# Changing a minibinder against a LexA family protein

The target was a LexA family protein from Coriobacteriia, possibly just one domain of it.

Target sequence: METIEEAIRRLIKDEYGSVPKFAKAINLPASSIYSSLDRGIANTRTELSDRIYRALNIDWETAKLGDDYKCLKLKASAPNSAMTEVPLYGSIAAGIPIEMVEVEDTKPIPNEVHTRYPEAFLLKVEGESMNKSLPNGCYALVDPCSTVERDGMPYAVCINGFNATIKRVRKLNNGFVLEPDSDDPTYEPKVFNFNDPDTMSVTVIGRVVYYVLPTDWEF

Starting binder: MKFKSIEEVEEYAKENQEELEKKYGKDIRFSADDDLYSISVKDNILRIYKYTGDDDKPSAELVEKIKLD

Every structure and binding outcome here was computed rather than measured.

## Trial 1: Y49->E

Y49->E made the modelled interaction much weaker. On the binder's third strand, Y49 had rested against target N160 and M200 and hydrogen bonded to the backbone of target D198. The glutamate variant could not be placed reliably. Losing the broad ring probably cost packing, and a negative charge near D198 may have added repulsion.

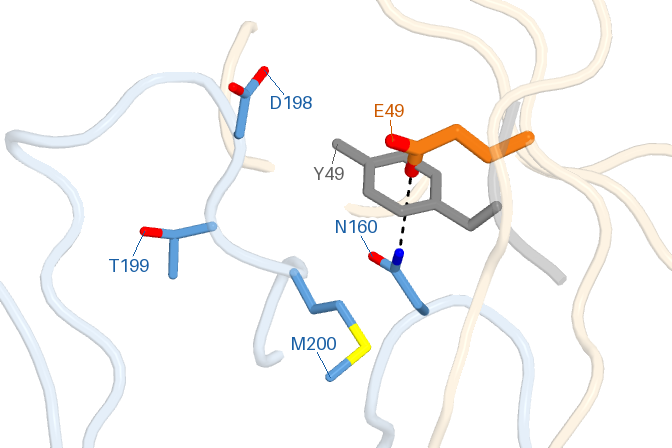
Y49->E beside target N160, D198, T199 and M200, with the old side chain gray, the new one orange and target residues blue. Only one of the repeated predictions is pictured each time, with dashes for its possible hydrogen bonds; the text goes by what most predictions agree on, which may be fewer bonds.

## Trial 2: K65->Y

With K65->Y, the modelled interaction weakened. K65, on the binder's fourth strand, had formed a salt bridge with target D198. Tyrosine has no positive charge to offer that carboxylate, which may explain the loss, though the variant's pose was too uncertain to inspect.

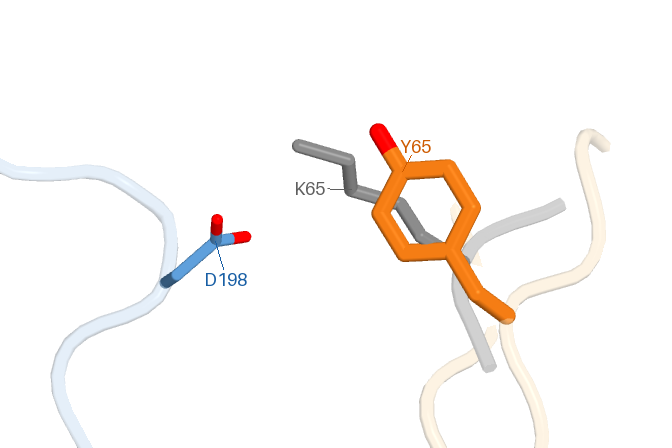
K65->Y with target D198.

## Trial 3: P58->A

P58->A gave a weaker modelled interaction. The proline, in the binder's loop between strands three and four, had touched target I159 and T165, whereas alanine reached only T165. Elsewhere, binder Y24 lost its contacts with target S201 and T203 while binder D27 gained others. Proline probably both filled this small patch and stiffened the loop.

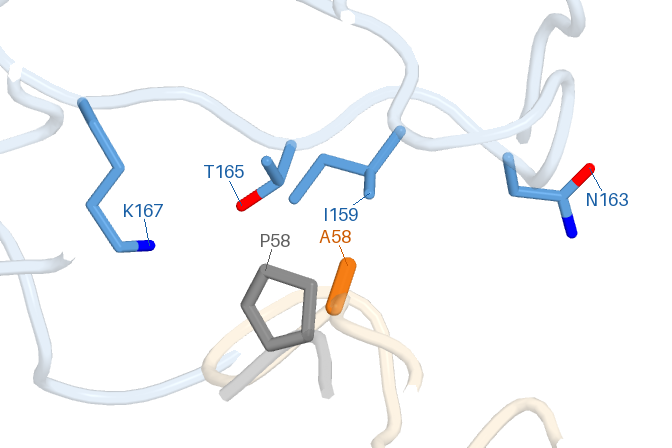
P58->A among target I159, N163, T165 and K167.

## Trial 4: R47->H/D56->E

The modelled interaction was far weaker after R47->H/D56->E, and no dependable pose emerged. Binder R47, on strand three, had paired with the charge of target D198 and hydrogen bonded to the backbone of target P197. Binder D56, in the following loop, had hydrogen bonded to target E128, S129, K167 and Y187.

Histidine is shorter than arginine and mostly neutral, while glutamate pushes aspartate's charge one carbon farther out. Either change could have been responsible.

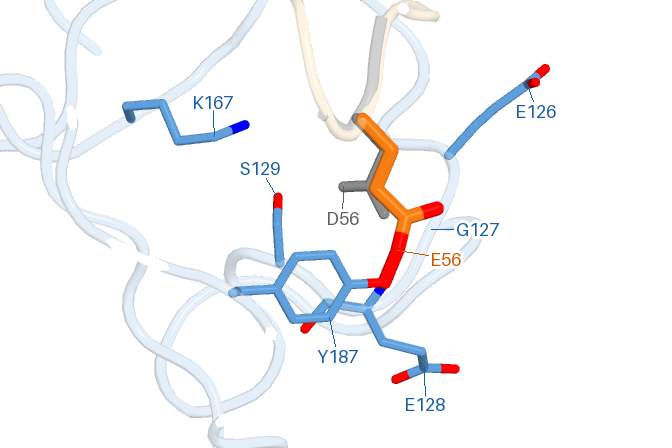
D56->E with target E126, G127, E128, S129, K167 and Y187.

## Trial 5: G25->S/D55->K

G25->S/D55->K weakened the modelled interaction sharply. Both are binder loop positions: G25 had only grazed target N160, and D55 had used its backbone to hydrogen bond to target T165. Serine restricts the backbone more than glycine does, and lysine reversed a charge. With two changes and no trustworthy pose, the cause stayed open.

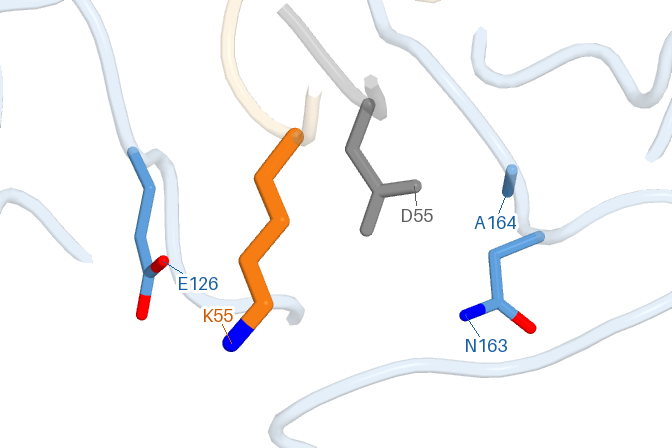
D55->K laid onto the parent's pose, near target E126, N163 and A164.

## Trial 6: Y49->K

Y49->K left the modelled interaction much weaker, with no settled placement. Lysine might in principle have paired with target D198, but it lacks the flat face that tyrosine laid against target N160 and M200. Both charges had now fared poorly here, suggesting that shape mattered more.

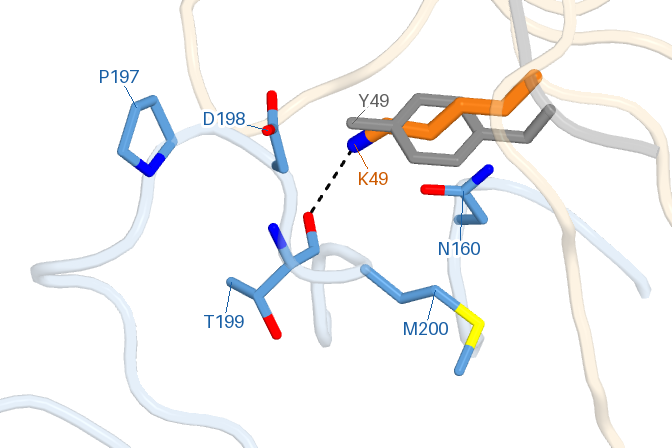
Y49->K with target N160, P197, D198, T199 and M200.

## Trial 7: Y49->Q/P58->I

A large drop in modelled interaction strength followed Y49->Q/P58->I. Glutamine removed the ring beside target N160 and M200, and isoleucine replaced the rigid proline beside target I159 and T165. The complex could not be modelled with confidence. Each position had already proved sensitive alone, so neither change could be singled out.

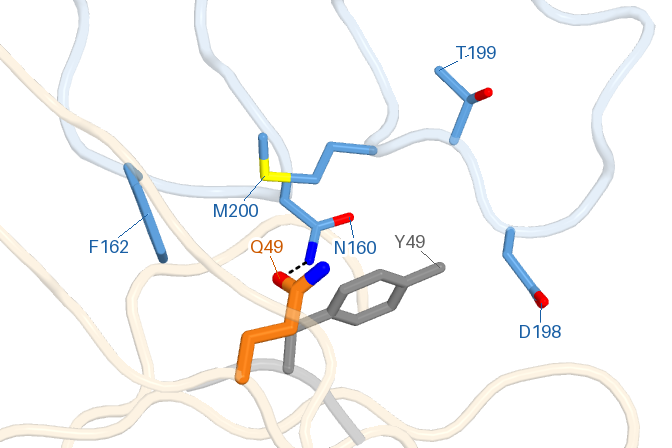
Y49->Q near target N160, F162, D198, T199 and M200.

## Trial 8: Y49->L

For Y49->L, the modelled interaction became far weaker and the pose was unreliable. Leucine is hydrophobic and might have suited target M200, but it is shorter than tyrosine and branched. Hydrophobicity alone appeared insufficient, which pointed to a need for aromatic shape or reach.

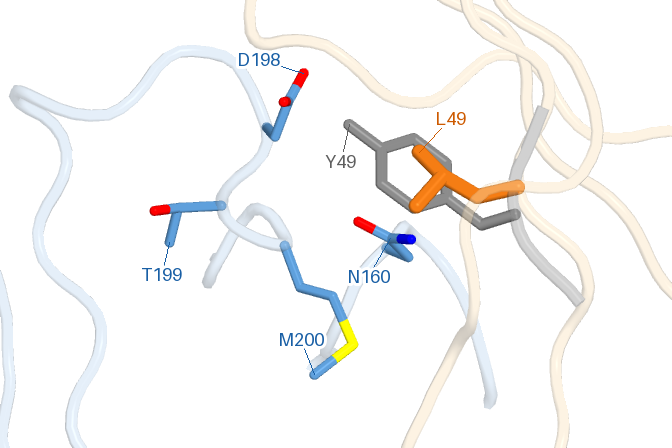
Y49->L with target N160, D198, T199 and M200.

## Trial 9: K57->D

K57->D strengthened the modelled interaction. This binder loop residue kept its contact with target Y187 and, as aspartate, added a salt bridge to target K190. Its neighbor D56 also gained a backbone hydrogen bond to target S129. Turning a like-charge pairing into an attractive one was the likely benefit. This variant became the parent sequence.

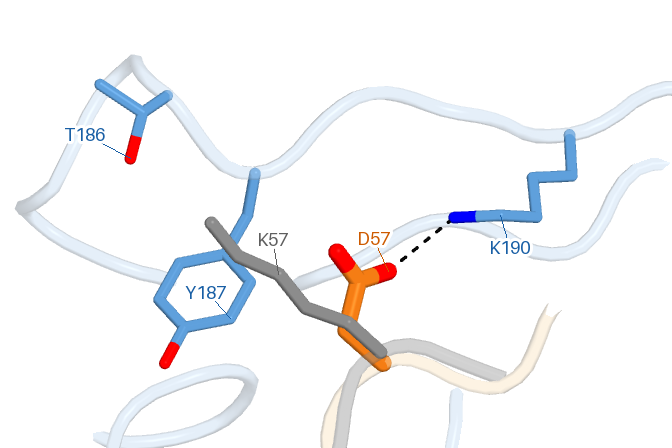
K57->D beside target T186, Y187 and K190.

## Trial 10: Y49->W

The modelled interaction grew stronger with Y49->W. Tryptophan gave up tyrosine's hydrogen bond to the backbone of target D198, but lay against target D198 and T199 as well as N160 and M200. A larger aromatic face apparently outweighed the lost bond, consistent with the poor results for non-aromatic replacements. W49 joined D57 in the parent sequence.

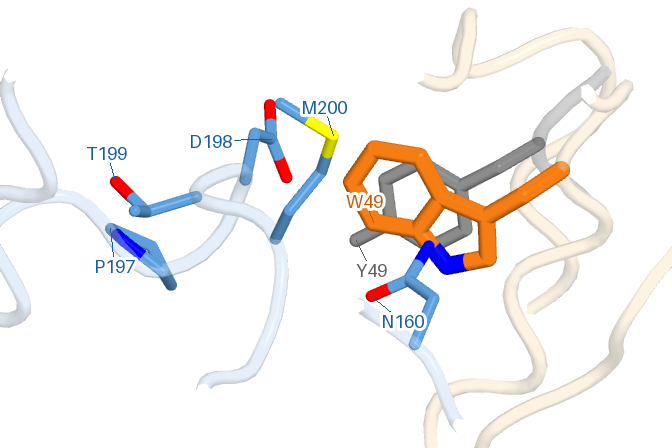
Y49->W against target N160, P197, D198, T199 and M200.

## Trial 11: D56->Y

D56->Y produced a much weaker modelled interaction. The binder's aspartate had been tucked against the target's E126 to S129 loop, hydrogen bonding to E128, S129 and Y187. Tyrosine lost those bonds, instead bonding to target E126 and, through its backbone, to T165 and K167. Binder D55 also lost its bond to T165. The site seemed to need a compact hydrogen bond acceptor, a reading compatible with the earlier trial containing D56->E.

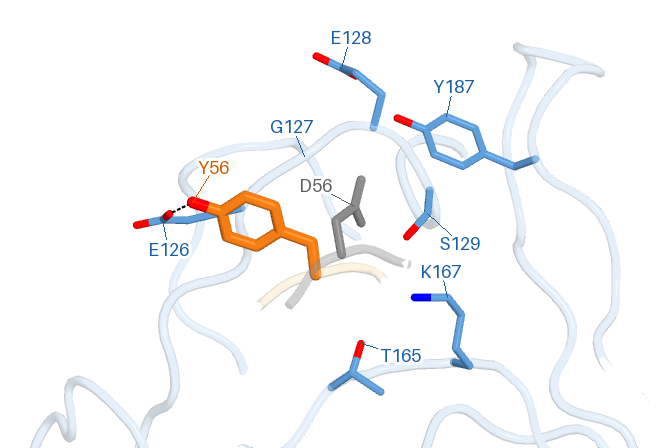
D56->Y among target E126, G127, E128, S129, T165, K167 and Y187.

## Trial 12: Y51->F

After Y51->F, the modelled interaction was about as strong as before. Either ring, on the binder's third strand, rested against target F162, so the hydroxyl appeared dispensable. Binder D56 picked up a salt bridge to target K167 and a backbone bond to T165, without a clear overall benefit. The parent sequence kept Y51.

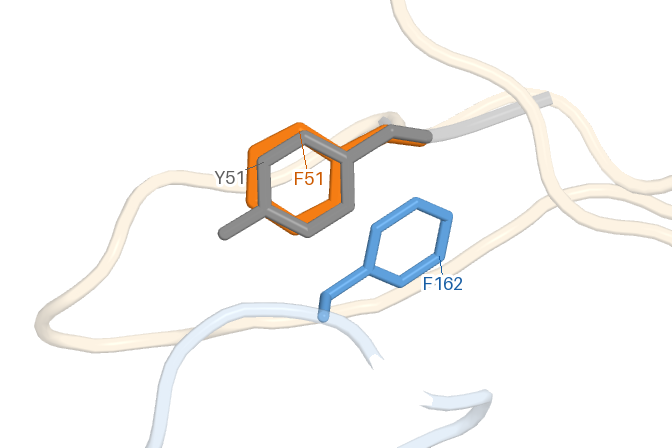
Y51->F next to target F162.

## Trial 13: S59->D/L62->M

Together, S59->D/L62->M made the modelled interaction stronger. In the binder's loop, S59 had hardly reached target K190 and M200, whereas D59 sat against K190. An acid suits that lysine, although no salt bridge appeared. On strand four, M62 touched target D198 as leucine had.

Binder R47 and W49 lost some packing along target P197 to T199, so the contacts did not fully explain the gain. Neither change could be credited alone, and both entered the parent sequence.

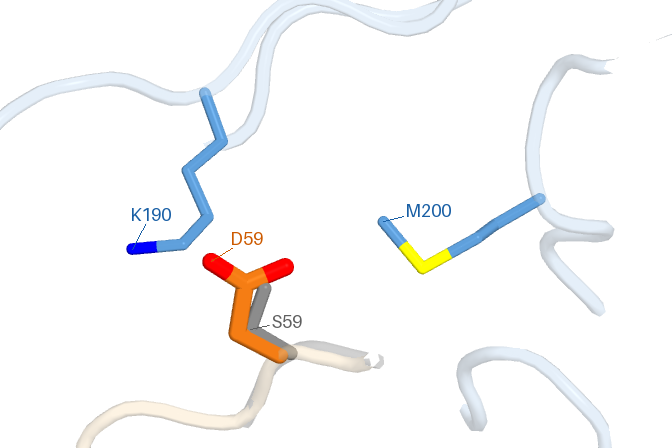
S59->D near target K190 and M200.

## Trial 14: M62->V

M62->V weakened the modelled interaction. Valine made no lasting contact with the target, probably being too short to reach D198 as leucine and methionine had. Binder R47 and W49 recovered their packing, but binder G25 lost a backbone bond to target T203, and binder K26 left target A94 and G95. M62 stayed.

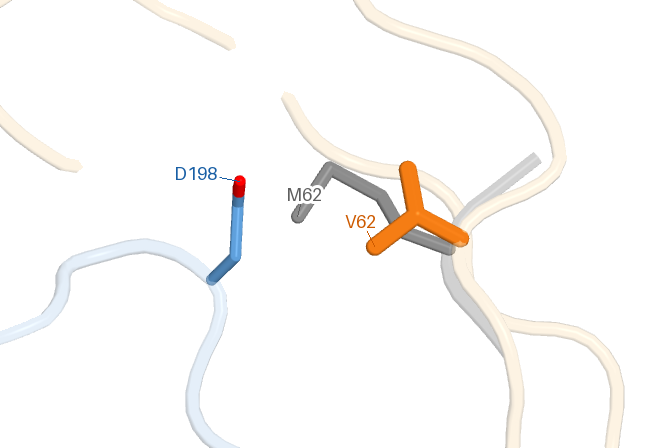
M62->V with target D198.

## Trial 15: Y51->M

The modelled interaction fell off steeply with Y51->M. Methionine still touched target F162 and also reached G161, but binder R29 and L36 both lost contact with F162. New hydrogen bonds from the binder to the backbone of target G161 and N163 did not compensate. Since phenylalanine had been tolerated, a ring at position 51 probably helped organize the packing around F162.

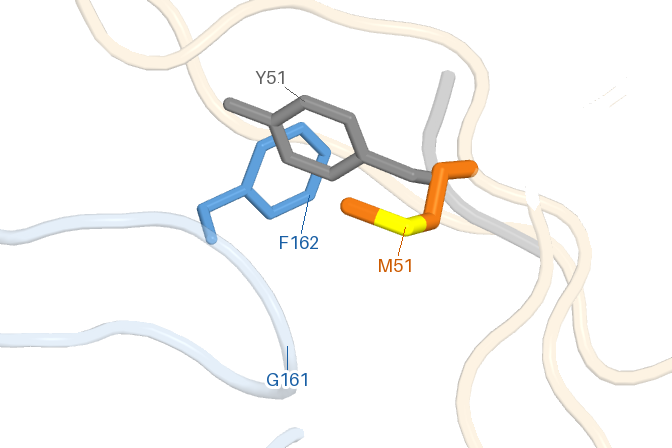
Y51->M beside target G161 and F162.

## Trial 16: W49->F

With W49->F, the modelled interaction got weaker. Phenylalanine touched the same target residues as tryptophan did in the parent sequence, N160 and M200. Elsewhere, binder Y24 and K26 lost contacts while D27, S38 and R47 gained some. The contacts gave no clear explanation, though the smaller ring may have covered the patch less fully. W49 was retained.

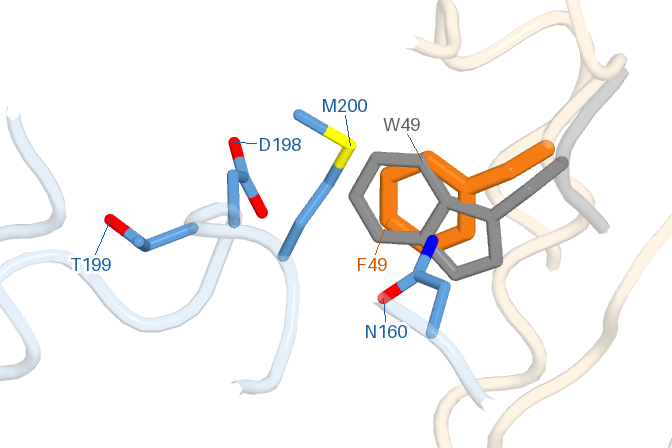
W49->F with target N160, D198, T199 and M200.

## The resulting design

The best design carried Y49->W/K57->D/S59->D/L62->M. Its modelled interaction was much stronger than the starting binder's, and its interface was predicted with confidence.

Final binder: MKFKSIEEVEEYAKENQEELEKKYGKDIRFSADDDLYSISVKDNILRIWKYTGDDDDPDAEMVEKIKLD

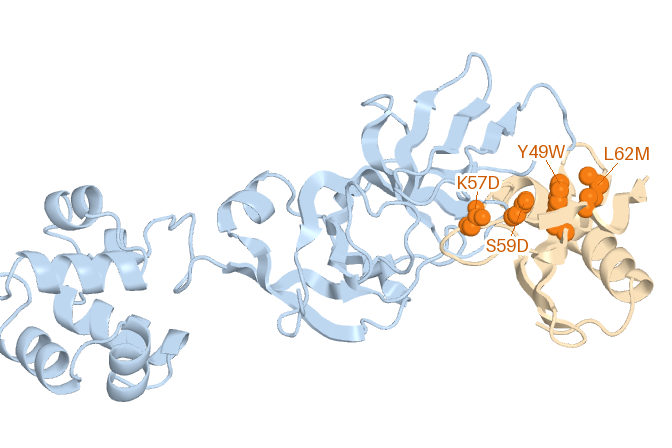
The whole final complex, with the target pale blue, the binder pale orange and side chains differing from the start as orange spheres.

## What this target wants from a binder

The predictions favored two aromatic residues on the binder's third strand. Position 49, against target N160 and M200, did best as tryptophan. Position 51 accepted tyrosine or phenylalanine against target F162, which binder R29, L36 and S38 also surrounded. Non-aromatic replacements fared poorly at both positions, even hydrophobic ones.

In the adjoining binder loop, the models favored compact D56 for hydrogen bonds around target S129 and Y187, D57 facing target K190, and P58 against target I159 and T165. D59 also faced K190, but its benefit was seen only together with M62.

Around target D198, the favored arrangement was positive charge from binder K65 and probably R47, which was never changed alone, plus a side chain at 62 long enough to make contact. The predictions argued against bulk at 56, lysine at 57, shrinking 58 or 62, and giving up the charge at 65.